An arginine on a helix of the bacterial aminoacrylate peracid reductase RutC marks the site considered here. Two more arginines lie near it, and the helix continues into a stretch rich in alanine, valine and leucine. The binder is a 91-residue minibinder that meets this surface with its strands and loops.

The target sequence is: MTRQSIYADGFSHKNPIPAACRAGNMLYSGSIQGTDPATGAYGDSLERQCELMFDHVRRIVEAGGGSLAHIAKMTVWMRDRTQRAALNAVWLRAFPDPADRPARHTMQADLDGDKLIECDFVAVLD

The starting binder sequence is: GRVRLVKEIDVPAALAKKAVAALKKLAETFTDPNVTAHFFIDDEDEDVDDDNPDSGGDFNVFLVDKKNPNNFILIAFVGKIRKLYVYEERD

Backbone model:
């Protein structure tokens, strides 16, 4: 199996890791946070971090050769899982058809600093 | 557009069931030629060992422009903490 490291404009880790890895028709993202693509700063609210995070999800899956429609599963970590309404607002915008949505698993986690939410995804490409 | 939190309201325990019923009725009775209304329950990963007897998940109404999914209102009642949120985006 040959791996391809995927890098996307406006999103980078400070650690030496790519945004995602493609292996055959599978695309596995690393962690994705709600950071401003120009400055790297976290959004100043949960809803802003959700918006920025989903923008990064779209950019990363596109850099890997797919689209949001190829995402099969998203795992989400929230500092406060009772605030899922903010997540659901961006989720419904991204996946408006209830018959055409990825699997999702949302967990509570101790996130560092200003991070309120993060995710990763698995996509299955054509 | 940008998703914004426009309202956050604490709901007294005595009104929690009425709040859920009102959201369901809103989705059932809302009519507008340009807007779709959806009612749904978000019970993803709900911790059933909580001592909140009225919690079965988050109860939602999603009002979305038929031509532009970036124009919407999401009204969410979080049963576990009895809070009502209103999110919107205009494009």
């Amino acid at each position: 199996m040959t791996r391809q490291s995927i890098y996307a404009d406006g999103f980078s880790h400070k650690n030496p890791i790519p945004a995602a890895c493609r292996a055959g028709n599978m695309l596995y993202s690393g962690s994705i946070q709600g950071t401003d693509p120009a400055t790297g700063a976290y959004g100043d609210s949960l809803e802003r971090q959700c918006e920025l995070m989903f923008d990064h999800v779209r950019r990363i899956v596109e850099a890997g050769g797919g689209s949001l429609a190829h995402i099969a599963k998203m795992t989400v970590w929230m500092r406060d899982r009772t605030q899922r309404a903010a997540l659901n607002a961006v989720w419904l915008r991204a996946f408006p058809d209830p018959a055409d949505r990825p699997a999702r698993h949302t967990m509570q986690a101790d996130l560092d600093g200003d991070k309120l939410i993060e995710c990763d995804f698995v996509a299955v490409l054509d | 557009g940008r998703v914004r939190l426009v309202k956050e309201i604490d709901v007294p325990a005595a009104l929690a069931k009425k709040a859920v019923a009102a959201l369901k009725k809103l989705a059932e009775t809302f009519t507008d030629p340009n807007v779709t209304a959806h009612f749904f329950i978000d019970d993803e990963d709900e911790d059933v060992d909580d001592d909140n007897p009225d919690s079965g998940g988050d109860f939602n109404v999603f009002l979305v422009d038929k031509k532009n999914p970036n124009n919407f209102i999401l009204i969410a009642f979080v049963g576990k903490i009895r809070k009502l949120y209103v999110y919107e985006e205009r494009d």

All structures and changes in binding are computed from predicted interfaces, and none is measured. At the outset that arginine, target R84, forms salt bridges with binder D42 and D58.

The first step combines V3R in strand 1 with A76L in strand 4, and the variant is predicted to bind more weakly than the start. Binder V3 lies loosely against target residues including A89 and V90, while binder A76 grazes target A85. Larger side chains may crowd the helix, but the variant has no reliable pose to confirm this.

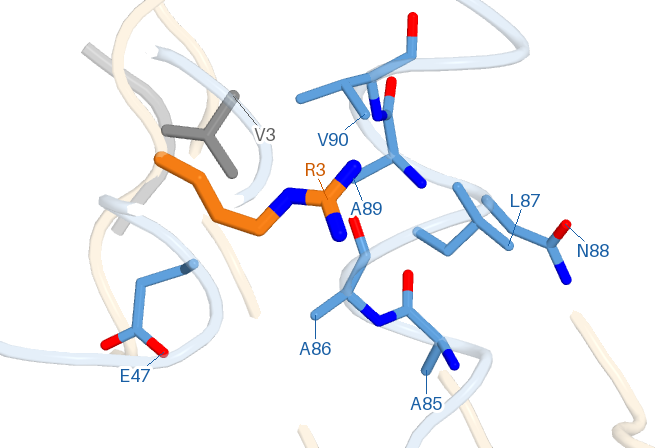
V3R, overlaid on the earlier pose near target E47, A89 and V90, with the old side chain gray, the new one orange and target residues blue. These views use one predicted model apiece and draw its polar contacts as dashes; the discussion ignores those that don't recur across predictions.

With L74I in strand 4, the modelled complex holds less tightly than the starting one. The leucine rests on target N88 and A89, whereas the variant cannot be placed with confidence. Isoleucine is similarly hydrophobic but branches closer to the backbone, so shape probably matters here.

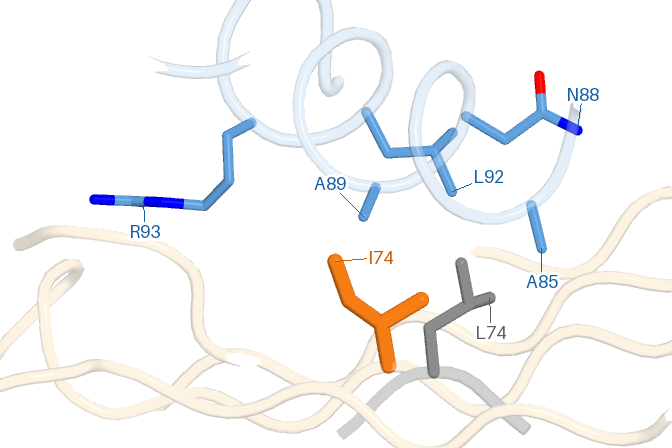
L74I beside target N88, A89 and L92.

V78S, also in strand 4, appears to leave predicted binding unchanged. Valine and serine both just brush target T82, suggesting that either small side chain is tolerated. The edit is not kept.

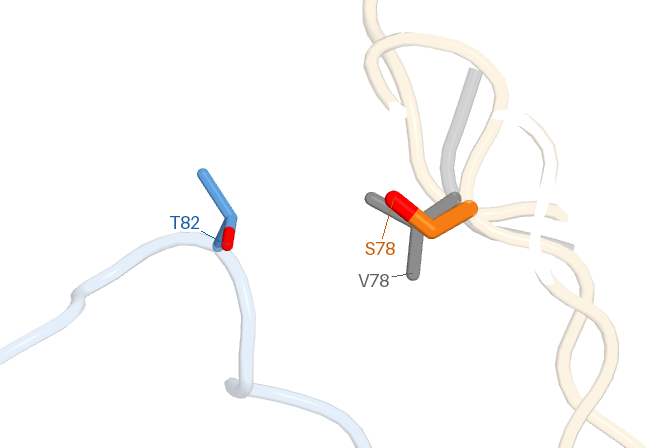
V78S beside target T82.

Set against the starting design, the D47N variant is predicted to bind about equally well. Neither side chain at this loop position makes a lasting target contact, which may be why the charge is dispensable. The aspartate stays.

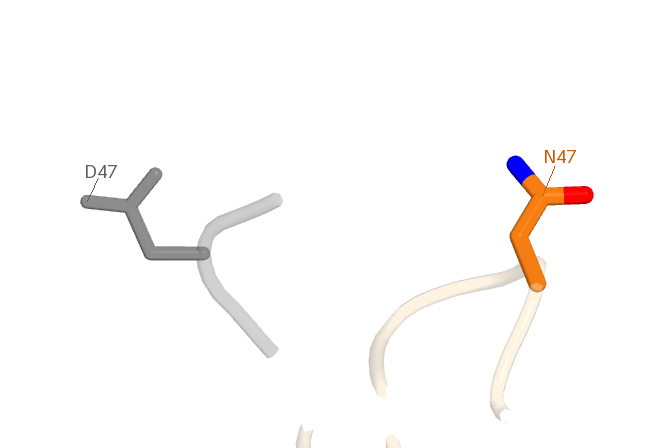
D47N, with the old binder laid onto the new pose and no target residue near enough to draw.

The complex carrying Y85S in strand 5 is computed to be about as tight as the original. Serine gives up the tyrosine's hydrogen bond to target Q83, while binder P69 gains contact with target P96. The bond seems minor or compensated, and the starting design is retained.

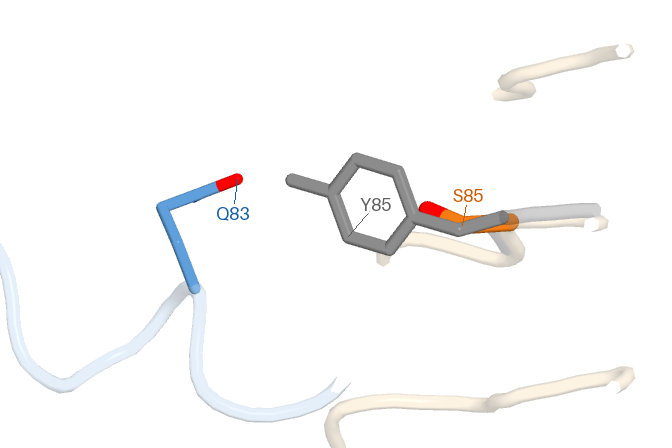
Y85S beside target Q83.

N70R appears to improve predicted binding. Both the old and new loop residues lie against target R93, although arginine brings like charges together. Binder P69 also meets target P96, as it does without benefit in the Y85S variant, so the contacts do not readily explain the gain. N70R is carried forward.

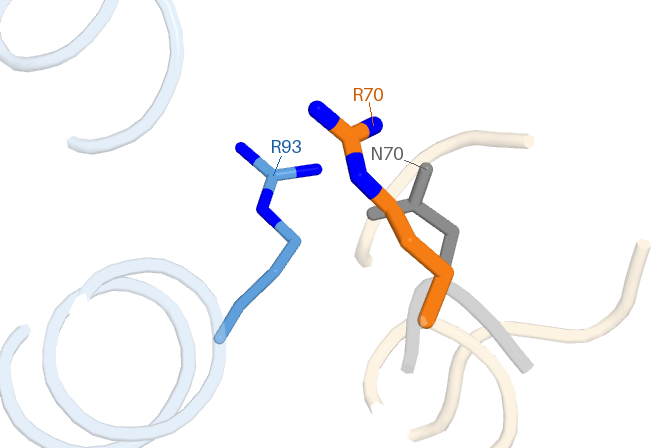
N70R beside target R93.

Compared with this new best design so far, a variant with D42E, D58E and L74I is predicted to bind far more weakly. Binder D42 in strand 2 pairs with target R84 and R104 and hydrogen-bonds to target N88, while binder D58 in strand 3 also pairs with R84. No dependable pose emerges. Longer acids may spoil the geometry despite keeping the charge, but L74I is already unfavorable alone.

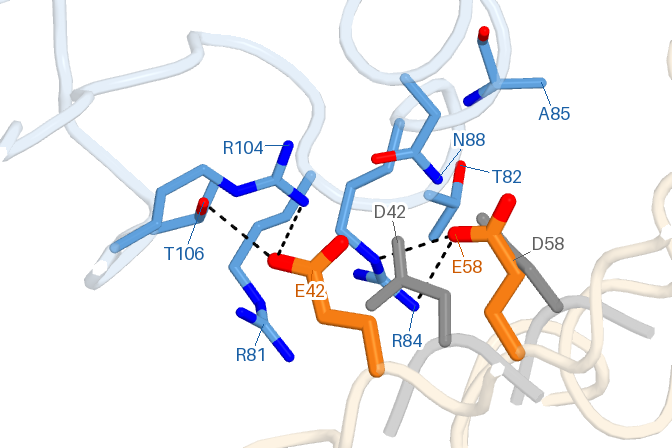
D42E and D58E near target R84, N88 and R104.

With I41V, F62E and Y85Q, the modelled complex is much less tight than the best design so far. Binder I41 has no stable target contact, F62 in strand 3 covers target L92, and binder Y85 bonds to target Q83. The variant's placement is uncertain, and the loss cannot be assigned to one edit.

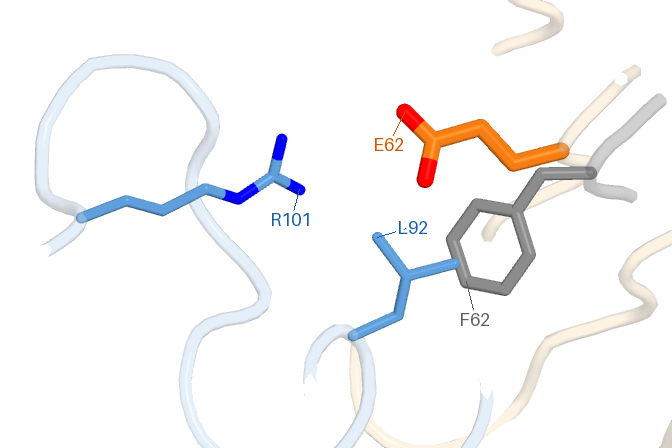
F62E near target L92 and R101.

F40G with D45M appears to impair predicted binding severely. Glycine removes a strand 2 ring that leans on target L92. Methionine replaces a loop aspartate that touches target R81 and forms a salt bridge with R84. Either loss could matter, as could glycine's flexibility in a strand, but there is no trustworthy pose to inspect.

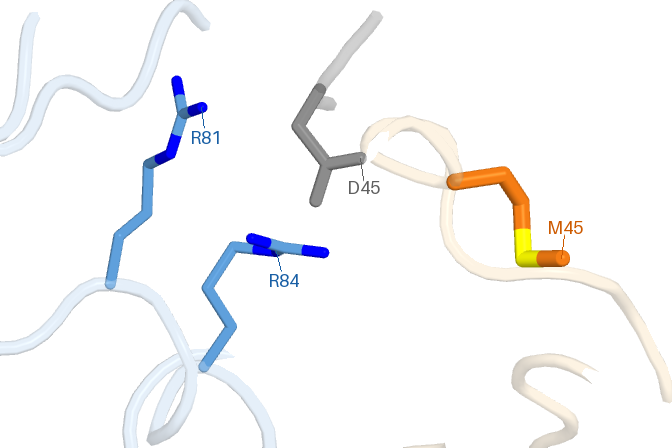
D45M, overlaid on the earlier pose near target R81 and R84.

The next step joins L5W, F40V and E44F, and the variant is expected to bind far more weakly than the best design so far. Binder L5 only skims target E47, and binder F40 meets target L92. Binder E44, in a loop, pairs with target R104 and hydrogen-bonds to T106. Phenylalanine can do neither, a plausible cause, although the edits are not separated and the pose is unresolved.

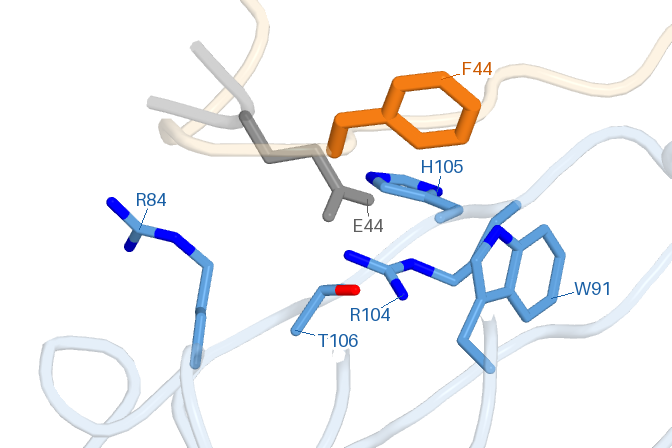
E44F near target R84, R104, H105 and T106.

The complex bearing F62V, A76L and V78S is computed to hold much less tightly. The original residues touch target L92, A85 and T82, respectively, and the new contacts cannot be established. Since V78S alone is neutral on the starting design, suspicion falls on reduced packing at binder position 62 or added bulk at 76.

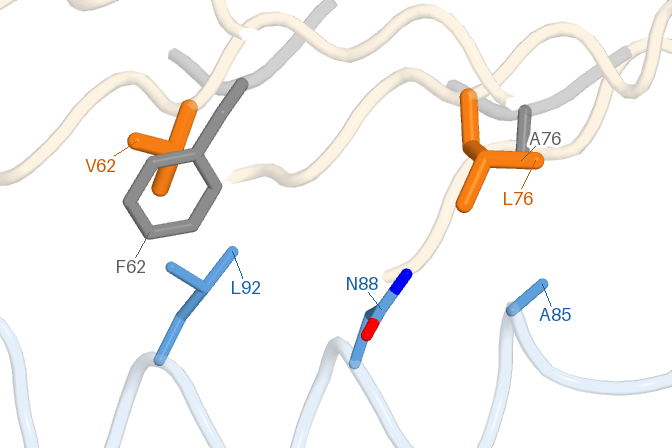
A76L and F62V near target A85, N88 and L92.

G1I, at the binder's amino terminus, appears to weaken predicted binding. The glycine makes only glancing contact with target E51, and the variant finds no convincing pose, leaving the loss unexplained.

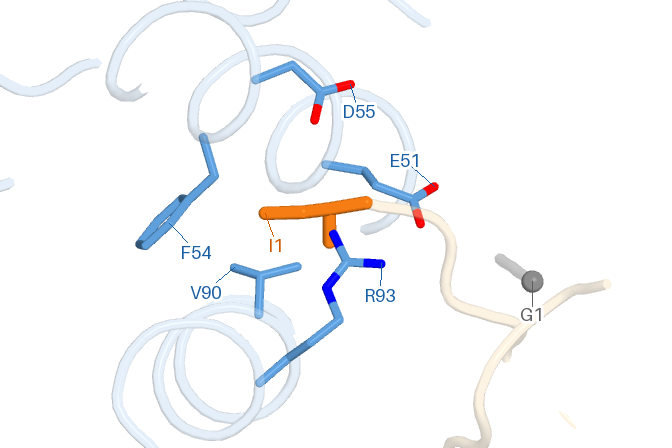
G1I, overlaid on the earlier pose near target E51, F54, D55 and R93.

Against the best design so far, the variant with R2Y, D58I and E89A is predicted to bind more tightly. Binder R2 in the terminal loop sits near target R48, and binder E89 in strand 5 near target E51. The edits remove both like-charge pairings, at the cost of salt bridges to target E51 and R93. Binder I58 trades a salt bridge with target R84 for packing against it, while binder E46 gains a bridge to that arginine and V3 settles onto target A89 and V90. Less repulsion and new packing may both contribute, and all three edits are kept.

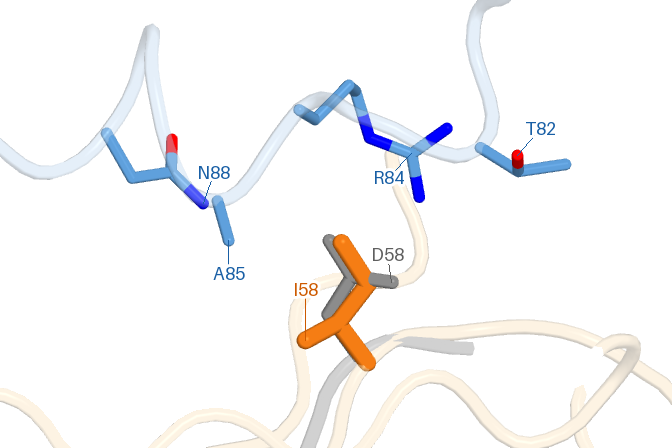
D58I near target R84, A85 and N88.

With E46K and Y85F added, the modelled complex is less tight than the updated design. Lysine forfeits the loop glutamate's salt bridges to target R81 and R84, and phenylalanine loses the hydrogen bond to target Q83. Because Y85S sheds that bond harmlessly, charge reversal is the likelier cause, even though binder D45 picks up a bridge to target R84.

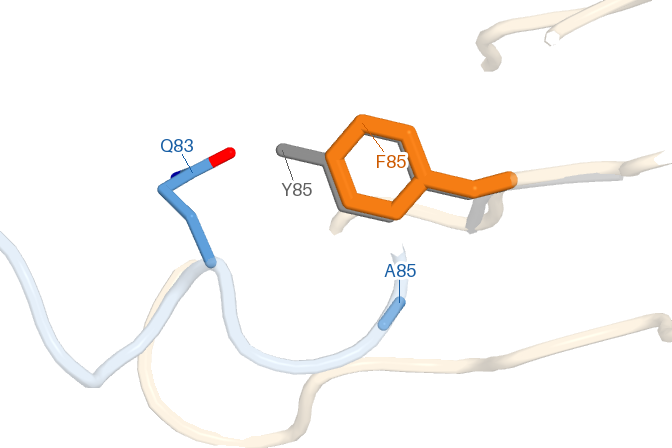
Y85F beside target Q83 and A85.

E44K with R90A appears to reduce predicted binding sharply. Binder E44 engages target R84, R104 and T106, whereas lysine holds no steady contact, and binder E46 also loses its bridge to R84. Binder loop position 90 keeps its backbone hydrogen bond to target R93. This points to the positive charge placed among arginines as the main problem.

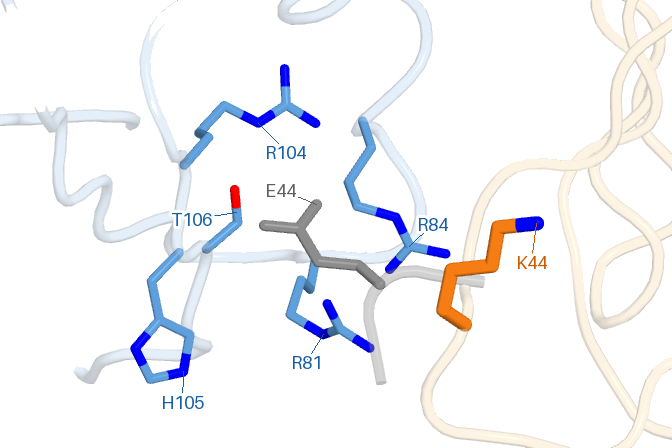
E44K near target R81, R84, R104 and T106.

The variant with Y2R and R70D is expected to bind more weakly than the best design so far. Binder R70 lies against target R93 and P96 and hydrogen-bonds to the backbone of R93, which the shorter aspartate scarcely reaches. The restored binder R2 meets target E51 but brings positive charge near target R93. Reach may count for more than complementary charge at position 70, though either edit could be responsible.

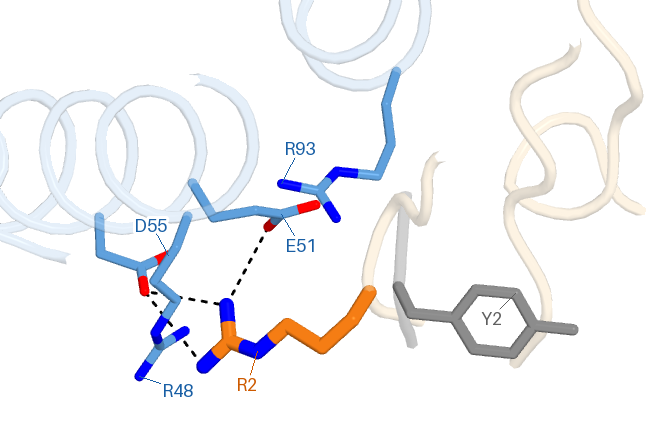
Y2R near target R48, E51, D55 and R93.

The complex with binder edits E44K, F62P and A89T is computed to be far less tight. Lysine again replaces the acid that pairs with target R84 and R104, proline removes a ring from target L92 and may distort strand 3, and threonine replaces an alanine that hardly meets target R93. Without a credible pose, their separate effects remain conjecture.

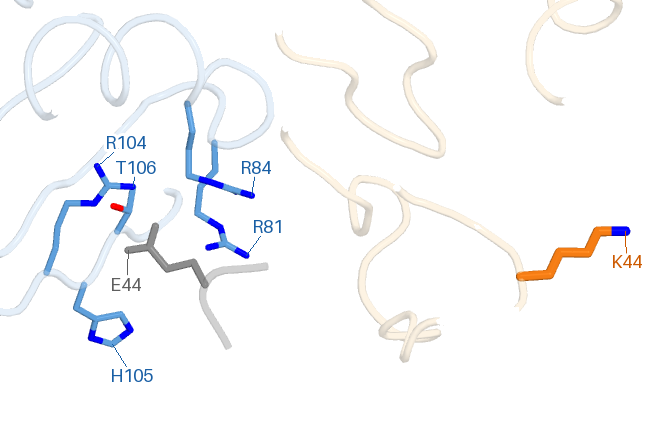
E44K, overlaid on the earlier pose near target R84, R104 and T106.

G1I together with F62E appears to strengthen predicted binding. Binder position 1 shifts its light contact from target R93 to E51, and binder E62 only grazes target L92, where the phenylalanine packs. Elsewhere, the backbone of binder Y2 gains a hydrogen bond to target E51, and binder I58 reaches target A85. Both edits occur in earlier, weaker variants, so the benefit probably depends on their pairing or on the edits adopted since. Both are carried forward.

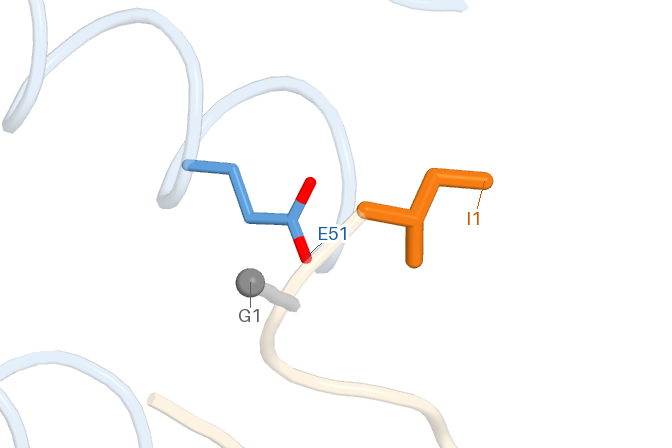
G1I beside target E51, with the old binder laid onto the new pose.

Relative to that design, the V78Q variant is predicted to bind far more weakly. Glutamine keeps the valine's packing against target T82 and adds a hydrogen bond to its backbone. Although other contacts also form, binder Y2 loses its backbone bond to target E51, and binder P69 and L74 lose their packing on target P96 and N88. The longer side chain may shift the binder in a way that serine does not, and the edit is dropped.

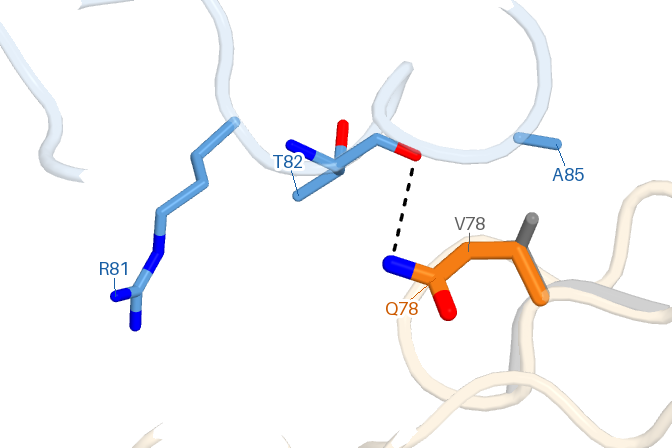
V78Q near target R81, T82 and A85.

The best design overall carries G1I, R2Y, D58I, F62E, N70R and E89A. Its interface is modelled with confidence, and it is predicted to bind far better than the start.

Its sequence is: IYVRLVKEIDVPAALAKKAVAALKKLAETFTDPNVTAHFFIDDEDEDVDDDNPDSGGIFNVELVDKKNPRNFILIAFVGKIRKLYVYEARD

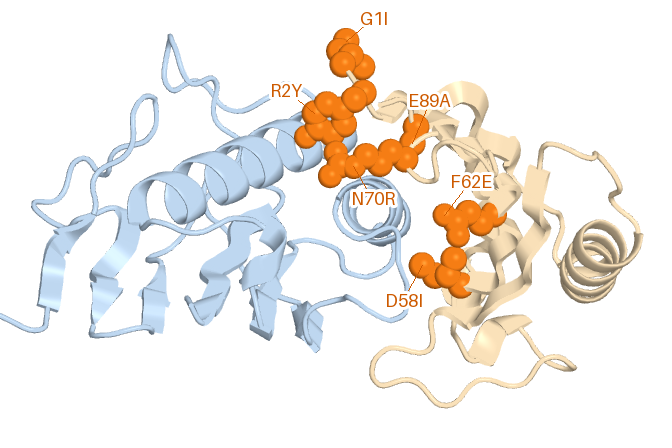
The final complex, with the target pale blue, the binder pale orange and the side chains that differ from the start shown as orange spheres.

The predictions favor a binder that meets target R81, R84 and R104 with acids: aspartate at binder position 42 and glutamates at 44 and 46, with E44 also bonding to target T106. Along the target helix from R84 to R93 they favor hydrophobic and aromatic packing, supplied by binder V3, I58, F72, L74 and Y87, with leucine preferred to isoleucine at 74. Arginine suits binder position 70, against target R93, and a small side chain suits 78, against target T82. Uncharged residues at binder positions 2 and 89 are favored in combination with I58, whereas 47 and 85 tolerate some change.

The predictions argue against lysine in place of the loop glutamates and against glutamine at binder position 78. Less certainly, because these edits come only in groups, they also disfavor arginine at 3, a smaller residue at 40, a longer acid at 42 and added bulk at 76.